Designing a nanobody against an HTH hxlR-type protein

The target is an HTH hxlR-type domain-containing protein from Lactiplantibacillus, possibly one domain of it: MRDYSFKCEQTCPITGVTRLLSGKWNAVLIYNLFQHEVCRFSDFSNNFDNLSPRMLALKLAELEQAGLIVKKVYPVMPPKTEYRLTAYGQTLRPVIDAMVAWSEADNARQAANQGA

The starting nanobody, numbered sequentially along its chain: QVQLQESGGGLVQAGSSLRLACAATGSIADINVMGWYRQAPGKQRGMVAIIAKRGDTHYADSVKGRFTISRDNAKNTVYLQMNSLKPEDTATYYCHAVALLRGSSPRRYYTYWGQGTQVTVSS

The predicted pose of the binder on its target:
Amino acid sequence: MRDYSFKCEQTCPITGVTRLLSGKWNAVLIYNLFQHEVCRFSDFSNNFDNLSPRMLALKLAELEQAGLIVKKVYPVMPPKTEYRLTAYGQTLRPVIDAMVAWSEADNARQAANQGA
Amino acid sequence: QVQLQESGGGLVQAGSSLRLACAATGSIADINVMGWYRQAPGKQRGMVAIIAKRGDTHYADSVKGRFTISRDNAKNTVYLQMNSLKPEDTATYYCHAVALLRGSSPRRYYTYWGQGTQVTVSS
């Protein structure tokens, strides 16, 4: 075991964003809120095969606790829950756009390597 | 290119008010968020207040109830009304915008910063 640290003095500059976008799903959920402005729980649960409703609820709660999204529950039957980005969450737009741009360029590189 | 022009900083006594303004100019297709960040010497730049195009706002805890952010979308201008100023509010205040340039392809939002305006609050 190595007994040393490769970290900045107190906190590395990137830690703020990596904390918010940790895990497989946080960036994907935020991306979809930028694409659709308002999403219901069912919009997410019906469209992501490997994201269980329980895990989706936990991830949305994490994003809400971090101040990135807000939930609105409509008192109708059946109950309707909508999610949207807060003003704070919207400041992530350049980060999400950069991730998309990198991913699209990498997809094109992979398609070219596969003989298209 | 987007340019952010700040105005309204200065030296004031504790308890006073100031109003900052910041106008965004350039080939702008959309501005999703505008706001204000501040940086005191030896500290990291921190969020003060931000406002989305639809008017929802977010404030740092240290300024809630004292500062009010507003936005004029027609003028691409954000304002920060700073009341009950304290010495701990002393900092360089930076205008912030998340904006899409006209004609950009692919469509990509970027963060833009002003050059900063000094606010100094003496006791």

All structures and binding effects here are computed estimates that experiments would have to confirm.

Step 1. Problem: Are Tyr109Leu and Thr111Ile, both in the binder's CDR3, predicted to undermine what the starting design does well? Solution: Yes, severely. Tyr109 lies against target Arg93 and hydrogen-bonds through its backbone to target Asp97, while Thr111 only grazes target Pro94. The variant has no reliable pose. Losing the aromatic ring may matter, but the substitutions cannot be separated. Both are dropped.

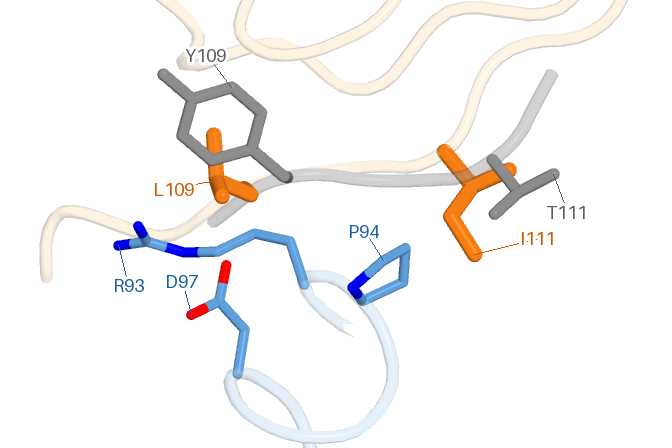
Tyr109Leu and Thr111Ile near target Arg93, Pro94 and Asp97, with old side chains gray, new ones orange and target residues blue. These views use one predicted model apiece and draw its polar contacts as dashes; the text goes by what most predictions agree on, which may be fewer bonds.

Step 2. Problem: Is predicted binding lower or higher after Ile50Phe in CDR2? Solution: Lower. Phe50 keeps isoleucine's contacts with target Ala87 and Tyr88, and both it and binder His96 now reach target Thr91. However, binder Val33 loses target Gln90, and binder Arg108 loses target Ala101. The larger ring may shift the binder's seating. Ile50 stays.

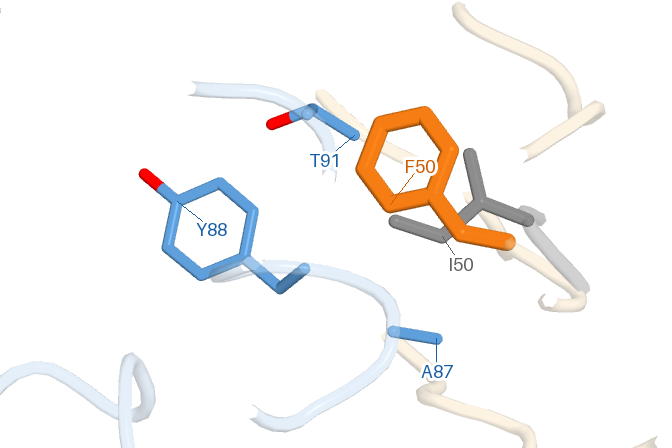
Ile50Phe beside target Ala87, Tyr88 and Thr91.

Step 3. Problem: Is the CDR2 variant with Ala52Asp and His58Asp predicted to be better, worse or a tie? Solution: Better. Asp52 rests on target Ala87, as alanine did. His58 leaned on target Tyr88, whereas Asp58 hydrogen-bonds to the backbone of Ala87 and Tyr88, and binder Asp56 gives up its bond to Ala87. Binder Asn32 gains a hydrogen bond to target Gln90, and binder Arg54 settles against target Arg84. Neither substitution can be credited alone, and both enter the running best.

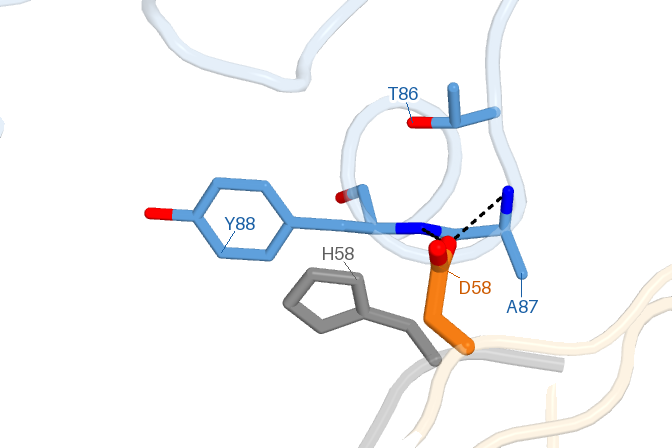
His58Asp beside target Thr86, Ala87 and Tyr88.

Step 4. Problem: If we introduce Asp52Ile, should we expect the binder to improve? Solution: No, expect a decline. Ile52 touches target Gln90 as well as Ala87, while binder Asp58 loses both backbone bonds. A branched, nonpolar side chain probably fits poorly beside the polar Gln90. Asp52 is retained.

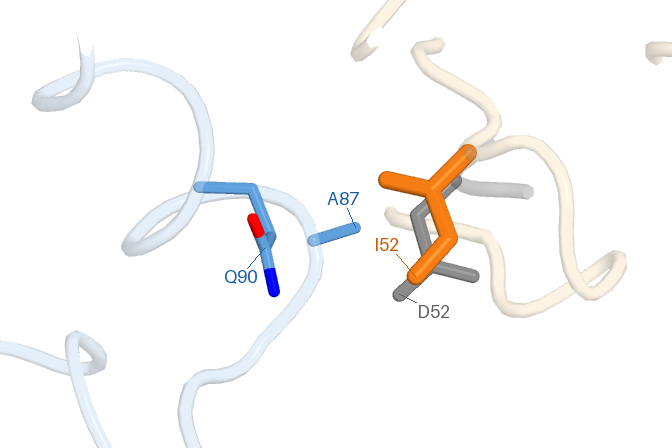
Asp52Ile beside target Ala87 and Gln90.

Step 5. Problem: Does Asn32Asp in CDR1 undermine the predicted binding of the running best? Solution: Yes, it does. Position 32 trades its hydrogen bond with target Gln90 for a salt bridge with target Arg93. Binder Asp52 picks up Gln90, and binder Asp58 loses its bond to target Ala87. Asparagine's amide can donate hydrogen bonds, which may be worth more here than a charge pair, and it stays.

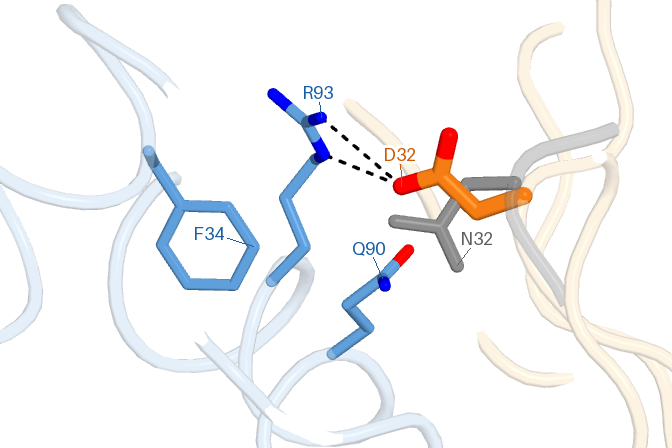
Asn32Asp with target Phe34, Gln90 and Arg93.

Step 6. Problem: Is modelled binding lower or higher after Arg54Trp in CDR2? Solution: Neither; it is essentially the same. Arg54 lies against the similarly charged target Arg84, while Trp54 merely brushes target Glu37 and Gln90. Binder Asn32 and Asp56 gain bonds to the target backbone as Asp58 loses its own. Relief of repulsion may offset lost packing. The running best keeps Arg54.

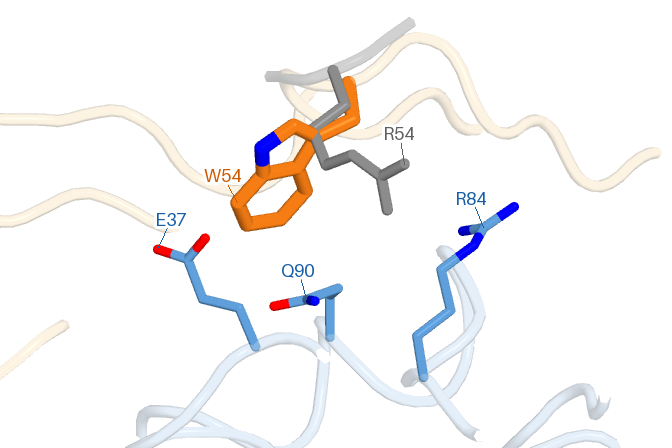
Arg54Trp with target Glu37, Arg84 and Gln90.

Step 7. Problem: Which tag fits the prediction for Asp52Gln with Thr57Asn: better, worse or tie? Solution: Worse, by a wide margin. Asp52 sits against target Ala87, which binder Thr57 hardly reaches, and the variant cannot be placed with confidence. Glutamine may be too long for position 52, though Asn57 could also be responsible. Neither is kept.

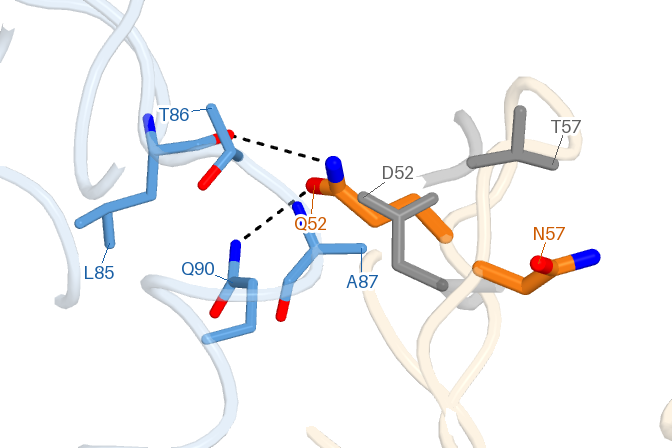
Asp52Gln and Thr57Asn near target Leu85, Thr86, Ala87 and Gln90.

Step 8. Problem: Should we expect improvement from introducing Asp56Leu and Asp58Val? Solution: No, expect a steep decline. Asp58 bonds to the backbone of target Ala87 and Tyr88, and Asp56 skims target Arg84 and Ala87. No dependable pose emerges for the variant. Removing both carboxylates may leave this stretch of target backbone without a partner, so the aspartates remain.

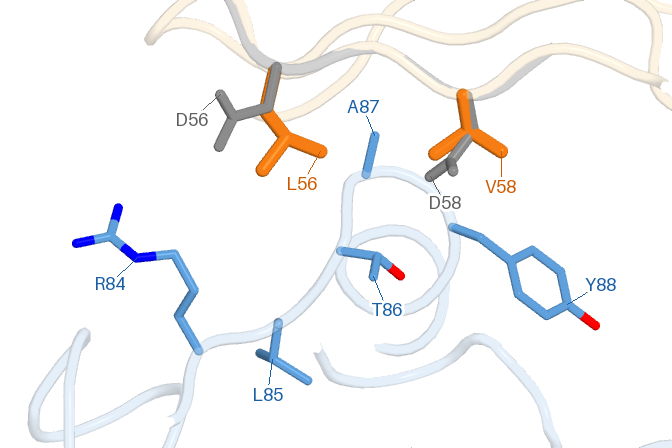
Asp58Val and Asp56Leu overlaid on the earlier pose, near target Arg84, Ala87 and Tyr88.

Step 9. Problem: Is Asp58Leu alone predicted to undermine the running best? Solution: No, it keeps pace. Leu58 replaces the backbone bonds with nonpolar contact against target Tyr88, and binder Asp56 resumes bonding to the backbone of target Ala87. The two aspartates appear able to cover for each other, which may explain step 8. With no gain, Asp58 stays.

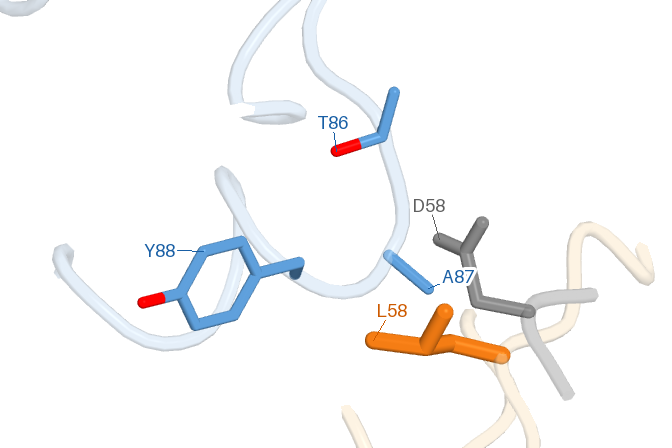
Asp58Leu beside target Thr86, Ala87 and Tyr88.

Step 10. Problem: Is computed binding lower or higher after Arg108His in CDR3? Solution: Essentially unchanged. Arg108 stretches along target Asp97, Ala98 and Ala101. The shorter histidine no longer reaches Ala101 but hydrogen-bonds to the backbone of target Pro94 and Ala98, apparently an even exchange. Arg108 is retained.

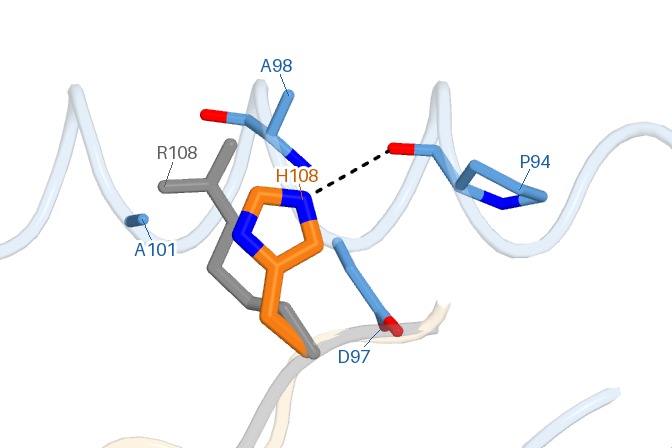
Arg108His with target Pro94, Asp97, Ala98 and Ala101.

Step 11. Problem: How should the prediction for Asp52Asn be tagged: better, worse or tie? Solution: Tie. Where aspartate rested on target Ala87, Asn52 hydrogen-bonds to target Gln90, and binder Asn32 loses its bond to that residue. Binder Ile50 swaps target Tyr88 for Thr91. Small size and polarity seem to count for more than charge at position 52. The running best is unchanged.

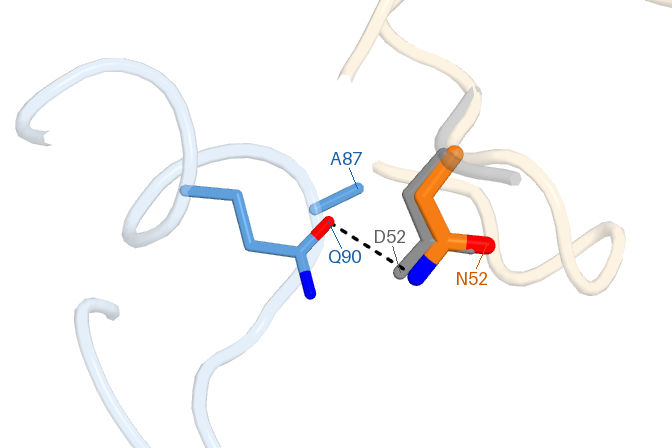
Asp52Asn beside target Ala87 and Gln90.

Step 12. Problem: If we introduce Ile50Glu and Tyr109Phe, should we expect a better binder? Solution: No, expect a large decline. Ile50 contacts target Ala87 and Tyr88, and Tyr109 engages target Arg93 and Asp97, but the variant's placement is uncertain. Burying a charge at position 50 seems a likelier cause than removing tyrosine's hydroxyl, though neither is tested alone. Both are discarded.

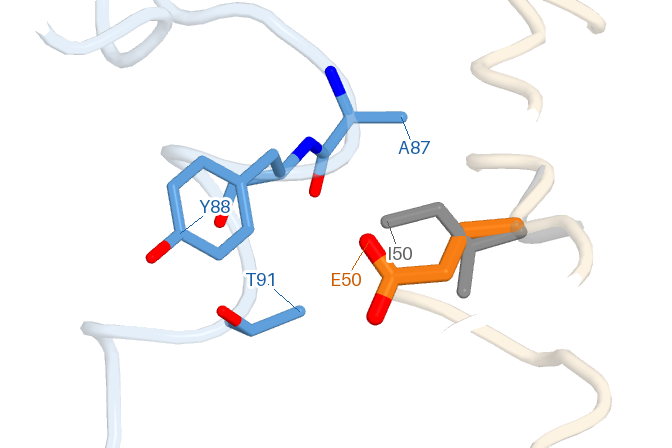
Ile50Glu overlaid on the earlier pose, near target Ala87, Tyr88 and Thr91.

Step 13. Problem: Does Val98Ile in CDR3 undermine what the running best is predicted to do well? Solution: No, it builds on it. Valine touches target Pro94, and isoleucine also reaches target Thr91, so the extra carbon plausibly fills a gap against this helix. Binder Asn32 and Asp56 gain backbone bonds to target Gln90 and Ala87, respectively. The gain comes despite Asp58 losing both its bonds and Ile50 leaving target Tyr88. Ile98 joins the running best.

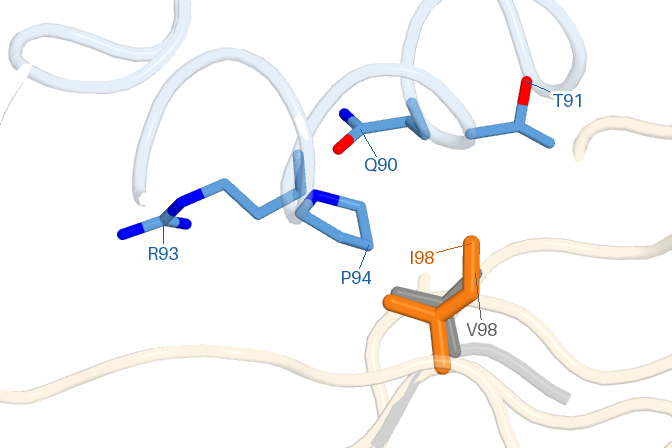
Val98Ile with target Gln90, Thr91, Arg93 and Pro94.

Step 14. Problem: Is predicted binding lower or higher after Asp56Lys? Solution: Lower. Asp56 hydrogen-bonds to the backbone of target Ala87, which Lys56 scarcely touches. Binder Arg54 also loses a salt bridge with target Glu37. Lysine cannot accept a hydrogen bond as aspartate does, and its charge may be unwelcome near target Arg84. Asp56 stays.

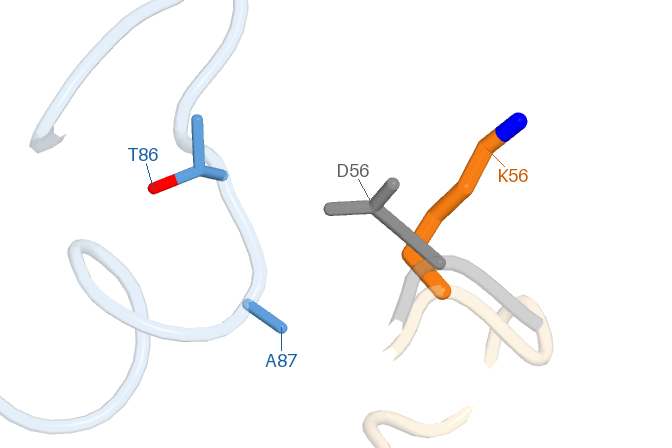
Asp56Lys beside target Thr86 and Ala87.

Step 15. Problem: Does the prediction for Asp52Arg earn a tag of better, worse or tie? Solution: Worse, and greatly so. Aspartate fits against target Ala87, but with arginine no trustworthy pose is found. Crowding by the long, positive side chain is a reasonable inference, consistent with steps 4 and 7. Asp52 is kept.

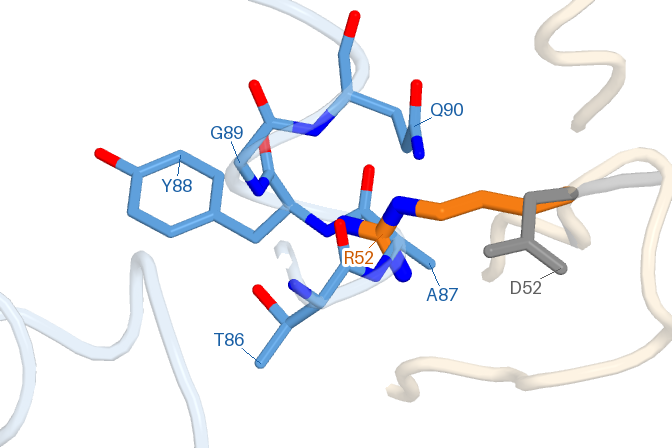
Asp52Arg overlaid on the earlier pose, near target Ala87, Tyr88 and Gln90.

Step 16. Problem: If we introduce Thr111Tyr, should we expect the binder to improve? Solution: Yes, improvement is expected. Threonine only grazes target Pro94, whereas Tyr111 lies against it and hydrogen-bonds to the backbone of target Thr91. Aromatic rings pair well with proline, and the hydroxyl probably adds a polar anchor. Tyr111 is carried forward.

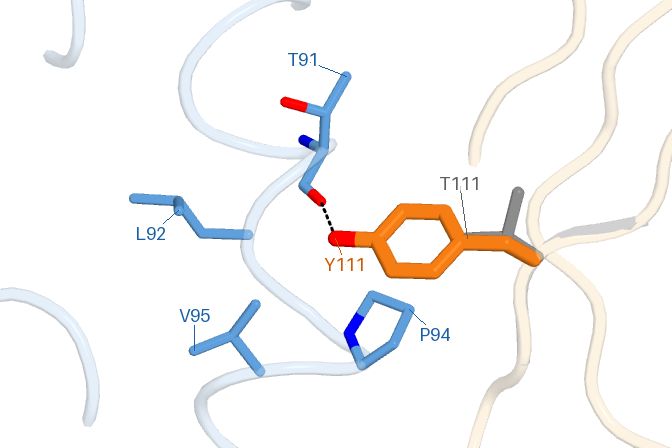
Thr111Tyr with target Thr91, Leu92, Pro94 and Val95.

The best design overall carries Ala52Asp, His58Asp, Val98Ile and Thr111Tyr. It has a confidently modelled interface and is predicted to bind far better than the start.

Final sequence: QVQLQESGGGLVQAGSSLRLACAATGSIADINVMGWYRQAPGKQRGMVAIIDKRGDTDYADSVKGRFTISRDNAKNTVYLQMNSLKPEDTATYYCHAIALLRGSSPRRYYYYWGQGTQVTVSS

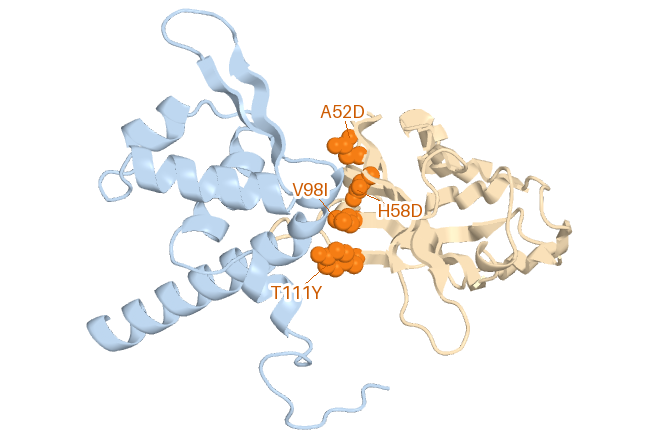
The whole final complex, with the target pale blue, the binder pale orange and side chains that differ from the start as orange spheres.

The predictions favor a binder that follows the target's helical surface from Ala87 to Ala101. Around target Thr91 and Pro94, they favor fuller coverage, with isoleucine at binder position 98 and tyrosine at 111. Binder Val33 and Tyr109 support this patch, although Tyr109 is never varied alone, and the neutral amide of Asn32 suits target Gln90.

Near target Ala87, they favor a moderately sized nonpolar residue at binder position 50, aspartate or asparagine at 52, and a hydrogen-bond acceptor at 56. Binder positions 54, 58 and 108 each tolerate a quite different side chain. The predictions argue against extra bulk at 50 or 52, a negative charge at 32 and probably 50, a positive charge at 52 or 56, and making both 56 and 58 nonpolar.